# Reading a minibinder interface, one variant at a time

The target is an Fe-S metabolism associated domain-containing protein from Idiomarinaceae, and the sequence used may be one domain of it.

Target sequence: MHSNTHNTIKDGSTPNLGAPSATEILNSLQHMPGWEQRYRYVLELAKTVTPDAVEHNQSHAVRGCEAPVWLRIETTAENTLRYYTDSSSRLIRGLLVILFAPVQNQSPEHMVAFSFEDWLRSCGLQQQLTPSRSNGLFHICQHAKTSAEALL

The binder is a helical minibinder of 69 residues.

Starting binder: QTLRELKRQRRALKKEYGPRLKAARARLRAARKSGSKKRIKAAEYDLETVKDLFDLFLAGYNNKIAELQ

Co-folded model of the target and the binder:
Amino acid sequence: MHSNTHNTIKDGSTPNLGAPSATEILNSLQHMPGWEQRYRYVLELAKTVTPDAVEHNQSHAVRGCEAPVWLRIETTAENTLRYYTDSSSRLIRGLLVILFAPVQNQSPEHMVAFSFEDWLRSCGLQQQLTPSRSNGLFHICQHAKTSAEALL
Amino acid sequence: QTLRELKRQRRALKKEYGPRLKAARARLRAARKSGSKKRIKAAEYDLETVKDLFDLFLAGYNNKIAELQ
């Protein structure tokens, strides 16, 4: 039995999270023509968030979203960033997994330059979100960008 | 997309999801009668999922329709 999954980074994801890569997410969504199928996939991704990925305390709380959101950012020894997100809303939780996938284990410079609006559009999820919901999600992403910018 | 098309799509959404919500509620009632915590939890999750998806898509159509009116 091979047990190195506890200590090994697999295909651009962090150990212990089990979340799919940005490429895997995009490939999956591109084979899902219907809105319900796509958003059921979002809800399935919410299940990859472990209960203790981020403590629900004030230091991790991010204001400005429709539902409570928590974000923790970890700097690795390689000077890349890992993002741990959670929300009381299953939908928001899954959308955050998707939104942060392309920036996981990347440099702070990559995060600062990354366009979450373009990414969400490429995933084909934008049209069924109200402006209020999408703006709230982008506010979370901007909070993370601000944190990454402080590390430059 | 025209206002008429958006209203048609919203009607179709309601027509599809109405019976599905009713069926999901019936499945939860049956699960509760079974006394199985596992079945109850699964049926609650399914009902919540159908409700969340309906609410999401309905809000999207309502917002677009309001913008064109």

The site on the target is mostly helical. It includes a stretch from Trp35 to Lys47, the neighbors Arg90 and Leu91, and a segment from Gln127 to Arg133 that contains a short loop. The binder meets it mainly through helix 2, with helix 1 alongside.

Every structure and outcome here comes from a prediction model, and nothing has been measured in an assay. Each variant is built on and compared with the parent, meaning the best design so far. Substitutions are always in the binder.

## 1. Arg20→Glu/Val50→Ala

The binder's Arg20, on helix 1, forms a salt bridge with the target's Glu36 and lies near its Arg40. Val50, on helix 2, has no steady target contact.

The Arg20→Glu/Val50→Ala variant is probably a much worse binder, and the model cannot place it reliably. Reversing the charge would turn attraction to Glu36 into repulsion, though the loss of Val50 may also contribute. The starting design remains the parent.

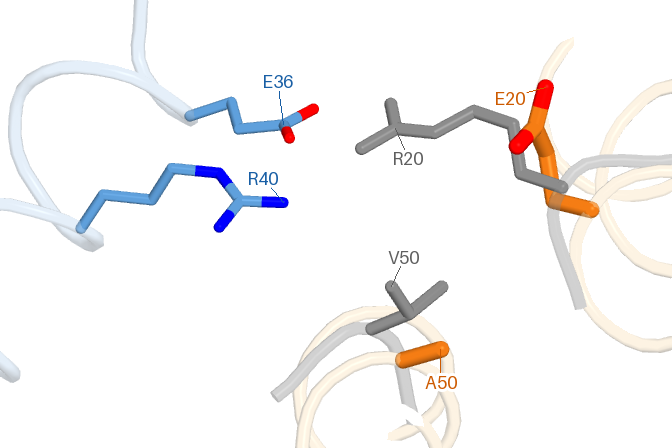
Arg20→Glu/Val50→Ala, overlaid on the parent's pose near Glu36 and Arg40, with old side chains gray, new ones orange and target residues blue. The close-ups each come from a single predicted structure, whose polar contacts are dashed; the text follows the consensus of the predictions, so the two can differ.

## 2. Asn63→Asp

Asn63, late in the binder's helix 2, rests against the target's Pro131.

With Asn63→Asp, binding drops sharply according to the model, leaving no dependable pose. The two side chains are nearly the same shape, so the likely problem is charge: a carboxylate is costly to shield from water against a proline ring. Asn63 stays.

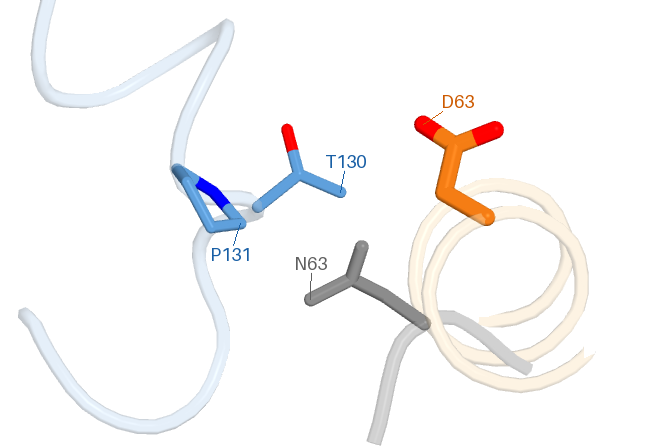
Asn63→Asp beside the target's Thr130 and Pro131.

## 3. Glu48→Gln

Glu48, on helix 2, lies against the target's Arg90 and engages it through both a salt bridge and a backbone hydrogen bond.

Judged against the parent, the Glu48→Gln variant's predicted hold is far looser, and its position is uncertain. Glutamine keeps the length and can still hydrogen-bond, which suggests that Arg90 needs the negative charge. The substitution is dropped.

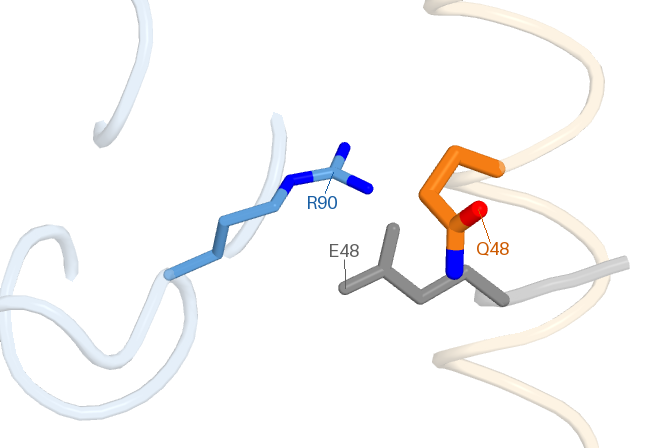
Glu48→Gln beside the target's Arg90.

## 4. Thr49→Val

The binder's neighboring Thr49 touches the target's Leu43 and hydrogen-bonds to its Arg90.

For the Thr49→Val variant, computed affinity declines steeply, and no trustworthy complex emerges. Valine resembles threonine with a methyl in place of the hydroxyl, so the lost hydrogen bond is the probable cause. Thr49 is retained.

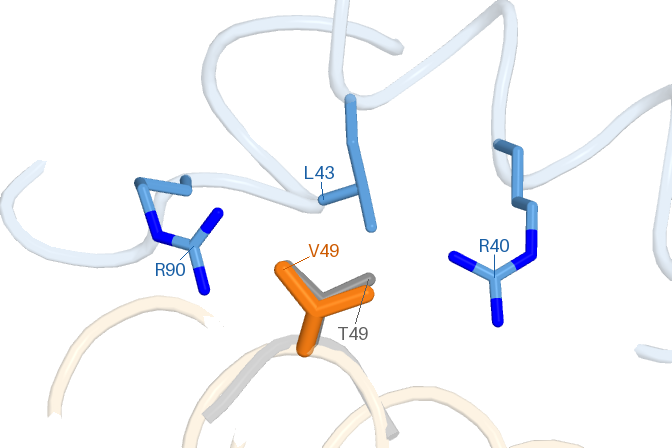
Thr49→Val among the target's Arg40, Leu43 and Arg90.

## 5. Ala59→Ile

Ala59, on helix 2, only grazes Thr130 in the target's loop.

Ala59→Ile is expected to weaken the complex greatly, and the binder's placement becomes unreliable. So light a contact does not explain the result, although a bulky, branched side chain may simply lack room. The parent is unchanged.

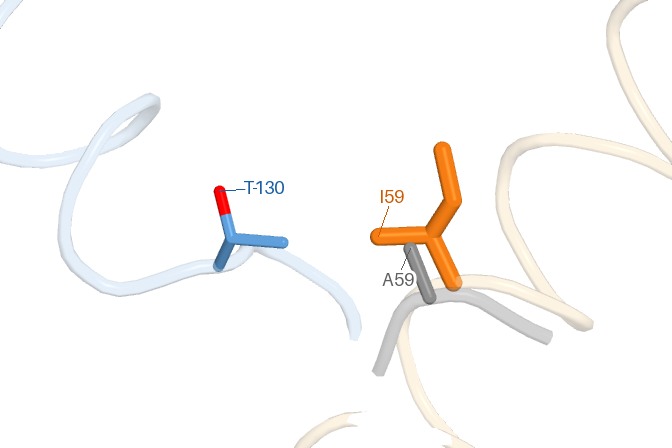
Ala59→Ile next to the target's Thr130.

## 6. Glu48→Gln/Leu53→Val

Glu48 pairs with the target's Arg90, while Leu53, midway along helix 2, nestles among the target's Glu36, Tyr39 and Arg40.

This variant is probably a far worse binder, with no convincing bound arrangement. Valine is shorter than leucine and might leave a gap. However, Glu48→Gln alone does similar damage in variant 3, so Leu53→Val cannot be judged. Neither substitution is kept.

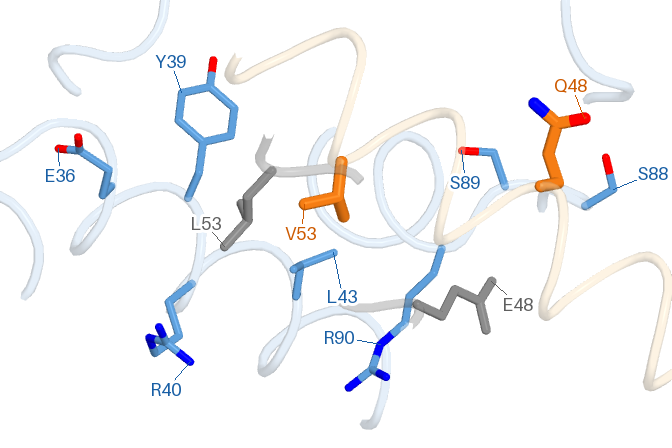
Glu48→Gln/Leu53→Val, with target residues including Glu36, Tyr39, Arg40, Leu43 and Arg90.

## 7. Glu48→Tyr/Leu56→Arg

Here the change at Arg90's partner, Glu48, comes with one at Leu56, which sits on helix 2 against the target's Tyr39 and Leu91.

On making Glu48→Tyr/Leu56→Arg, modelled binding falls heavily, and the prediction settles on no reliable pose. Tyrosine cannot supply the salt bridge, and arginine brings charge to a hydrophobic patch. Either could be responsible, and both are discarded.

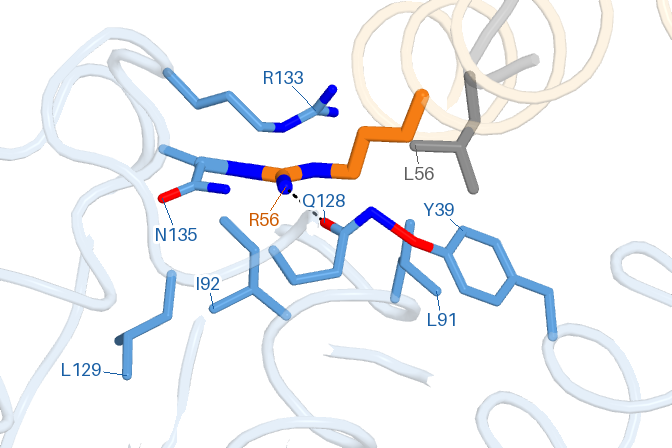
Leu56→Arg, with target residues including Tyr39, Leu91, Ile92 and Arg133.

## 8. Asn63→His

This variant returns to the binder's Asn63, which leans on the target's Pro131.

Compared with the parent, Asn63→His has a firmer predicted hold. His63 keeps the Pro131 contact and also packs against Thr130. Its ring probably covers more of this surface while staying largely neutral, unlike the aspartate of variant 2. This design becomes the parent.

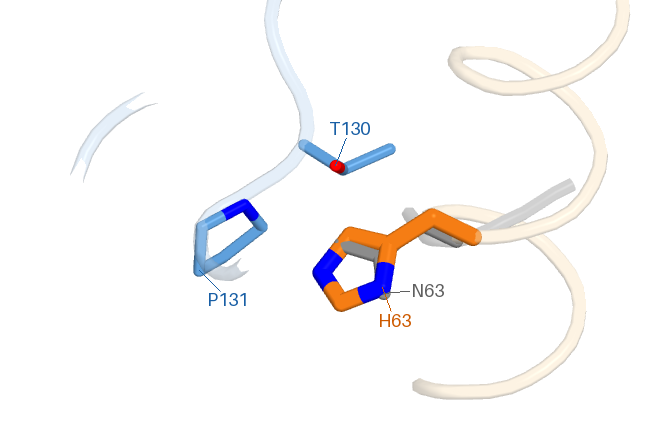
Asn63→His beside the target's Thr130 and Pro131.

## 9. Leu56→Phe/His63→Asn

The binder's Leu56 contacts the target's Tyr39 and Leu91, and His63 covers Thr130 and Pro131.

Predicted affinity for this variant declines sharply, and the model is unsure where it sits. Restoring Asn63 gives up the previous gain, but the starting design finds a pose with that residue. The added trouble therefore points to Phe56, whose rigid ring may not fit leucine's space. The parent keeps Leu56 and His63.

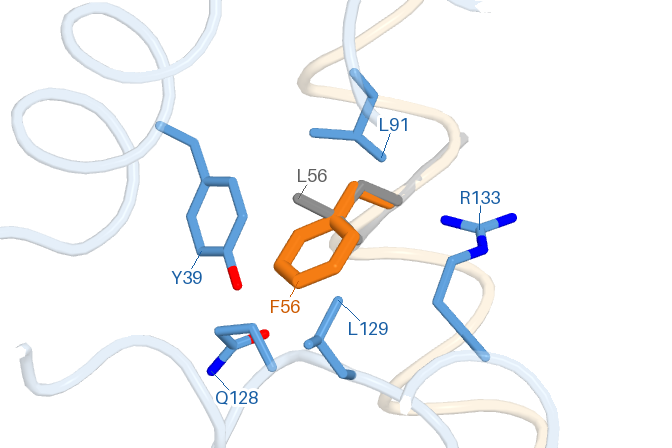
Leu56→Phe, overlaid on the parent's pose, with target residues including Tyr39, Leu91 and Leu129.

## 10. Asp46→Glu

Asp46, on the binder's helix 2, makes no lasting contact with the target.

Asp46→Glu is expected to strengthen the complex. Glu46 forms a salt bridge with the target's Arg40, and the binder's Thr49 now touches that arginine too. One extra methylene apparently brings the same charge within reach. Glu46 is carried forward.

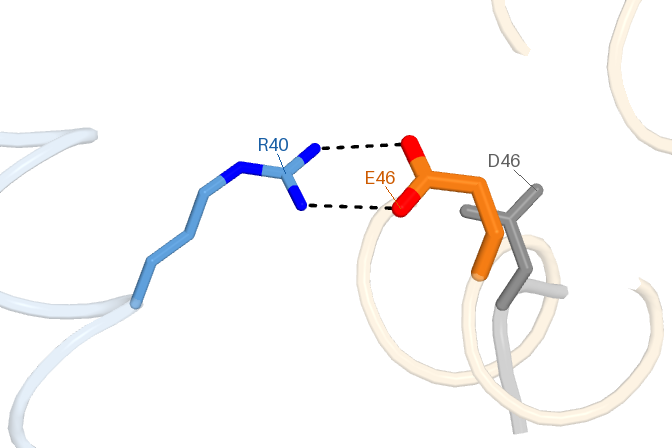
Asp46→Glu near the target's Arg40.

## 11. Gly60→Glu

Gly60, on helix 2, just brushes the target's Thr130.

The Gly60→Glu variant is probably a worse binder. Glu60 does pack against the target's Gln128, so the contacts do not explain the decline. It gains no salt bridge, and its charge may carry a cost in these surroundings. The parent retains Gly60.

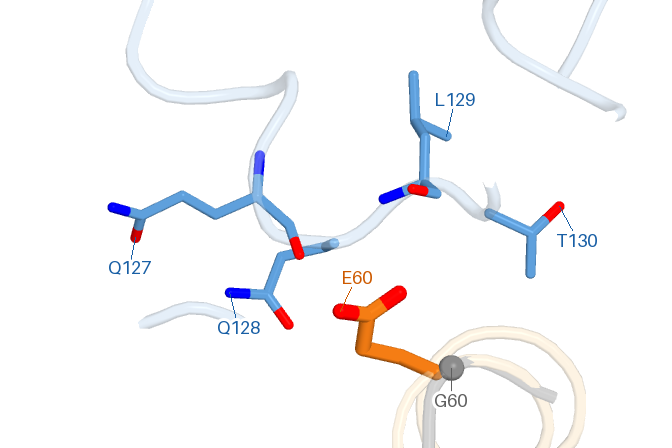
Gly60→Glu beside the target's Gln127, Gln128, Leu129 and Thr130.

## 12. Tyr17→Phe

Tyr17, on the binder's helix 1, hydrogen-bonds to the target's Glu36.

With Tyr17→Phe, the model has binding drop. Phe17 makes only glancing contact with the target's Trp35, and the binder's Phe57 loses its packing on Glu36. Since only a hydroxyl is removed, that group probably helps hold Glu36 in position. Tyr17 stays.

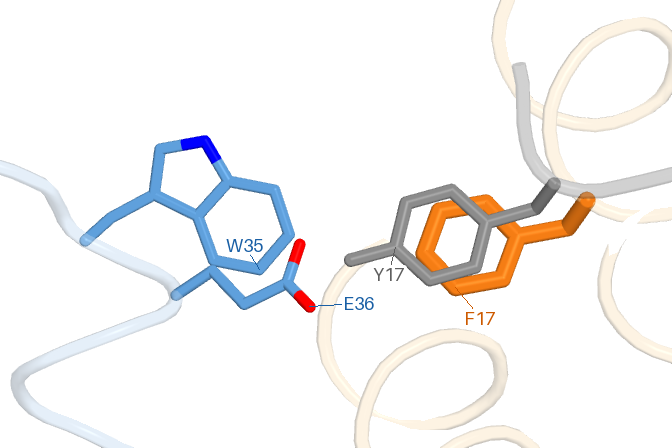
Tyr17→Phe near the target's Trp35 and Glu36.

## 13. Tyr45→His/Leu56→Tyr

In the current parent, Tyr45 on helix 2 hydrogen-bonds to the target's Glu44 and lies against Lys47. Leu56 still meets Tyr39 and Leu91.

Set against the parent, this variant's computed hold is much looser, and the binder shifts. His45 keeps the Glu44 bond but loses Lys47, while Tyr56 leaves Tyr39 and packs on the target's Leu91, Ile92 and Leu95. The binder's Asp52 gains contact with Leu43, but Tyr17 loses its bond to Glu36, and both Glu48's packing and Thr49's hydrogen bond with Arg90 disappear.

An oversized ring at position 56 may displace the helix, consistent with variant 9, though His45 could share responsibility. Neither change is adopted.

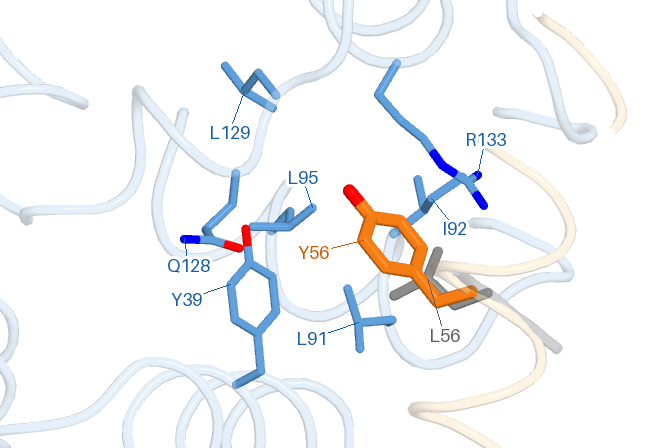
Leu56→Tyr, with the parent overlaid on the variant's pose and target residues including Tyr39, Leu91, Ile92 and Leu95.

## 14. Glu67→Ala

Glu67, near the end of the binder's helix 2, has no consistent target contact.

For Glu67→Ala, predicted affinity holds about steady. Ala67 finds no partner either, as befits a position outside the interface. The parent stays as it is.

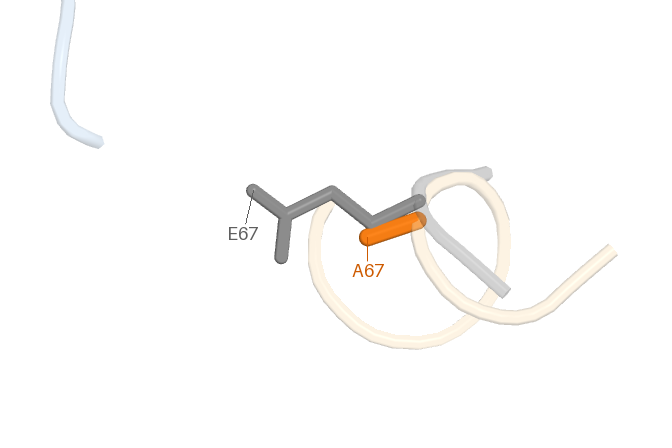
Glu67→Ala, with no target residue near enough to draw.

## 15. Val50→Thr

In this parent, Val50 on helix 2 lightly touches the target's Arg40.

Val50→Thr is expected to leave the complex about as stable as before. Thr50 makes the same faint contact, so this edge position seems indifferent to a hydroxyl, unlike neighboring position 49. Val50 is kept.

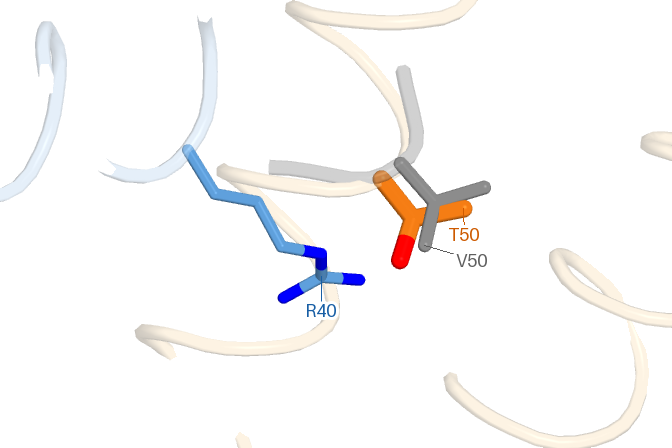
Val50→Thr near the target's Arg40.

## 16. Gly60→Glu/Tyr61→Lys

The binder's Gly60 skims the target's Thr130, and the adjacent Tyr61 has no stable target contact.

This variant is probably a better binder. Glu60 packs on the target's Gln128, as in variant 11, and Lys61 makes no steady contact. Because Gly60→Glu alone is unfavorable in the same parent, adding Tyr61→Lys makes the difference, though the contacts do not show how. Lysine may offset the new negative charge or stabilize the helix; it is never tested alone. Both substitutions are carried forward.

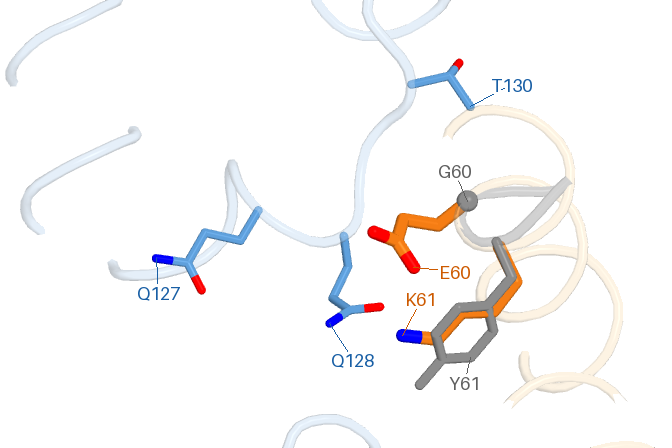
Gly60→Glu/Tyr61→Lys near the target's Gln127, Gln128 and Thr130.

## 17. Glu16→Ser

Glu16, on the binder's helix 1, lies close to the like-charged Glu36 of the target.

With Glu16→Ser, modelled binding stays roughly level. Ser16 has no steady target contact, and removing the nearby charge brings no clear benefit, so any repulsion is probably weak. Glu16 remains.

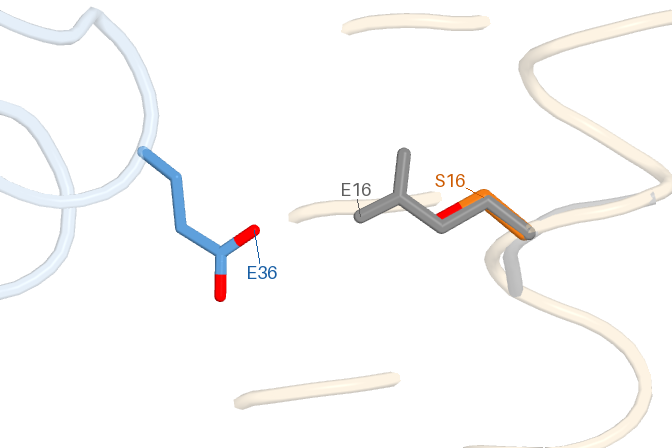
Glu16→Ser near the target's Glu36.

## What this target wants from a binder

The best design is variant 16, which carries Asp46→Glu/Gly60→Glu/Tyr61→Lys/Asn63→His. It is predicted to bind far better than the starting design, with a confidently modelled interface.

Final binder: QTLRELKRQRRALKKEYGPRLKAARARLRAARKSGSKKRIKAAEYELETVKDLFDLFLAEKNHKIAELQ

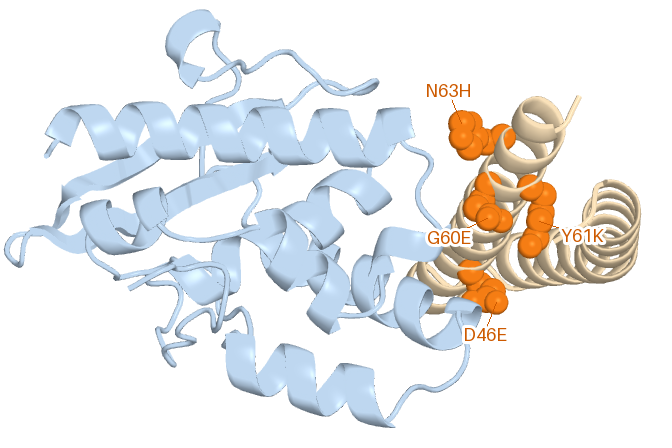
The final complex, with the target pale blue, the binder pale orange and the side chains that differ from the start as orange spheres.

The predictions favor well-matched polar partners for the target's charged residues. Arg90 is met by an acid at binder position 48 and a hydroxyl at 49, supported by a salt bridge from Asp52, which is not varied. Arg40 favors the reach of glutamate at 46. Glu36 favors the hydroxyl of Tyr17 and also pairs with Arg20.

Nonpolar packing comes from the binder's Leu53, Leu56 and Phe57, across the target's Trp35, Tyr39, Leu43 and Leu91, with Tyr45 against Glu44 and Lys47. Leucine looks the safest choice at 56, although every alternative comes with a second substitution. Toward Thr130 and Pro131, the predictions favor histidine at 63 and a small residue at 59, and they accept Glu60 when Lys61 accompanies it.

The changes to avoid, by these predictions, are neutralizing position 48, removing the hydroxyl at 17 or 49, and placing isoleucine at 59 or aspartate at 63. Charge reversal at 20 and large or charged side chains at 56 are also suspect. Positions 16, 50 and 67 tolerate the single substitutions tried, without a predicted gain.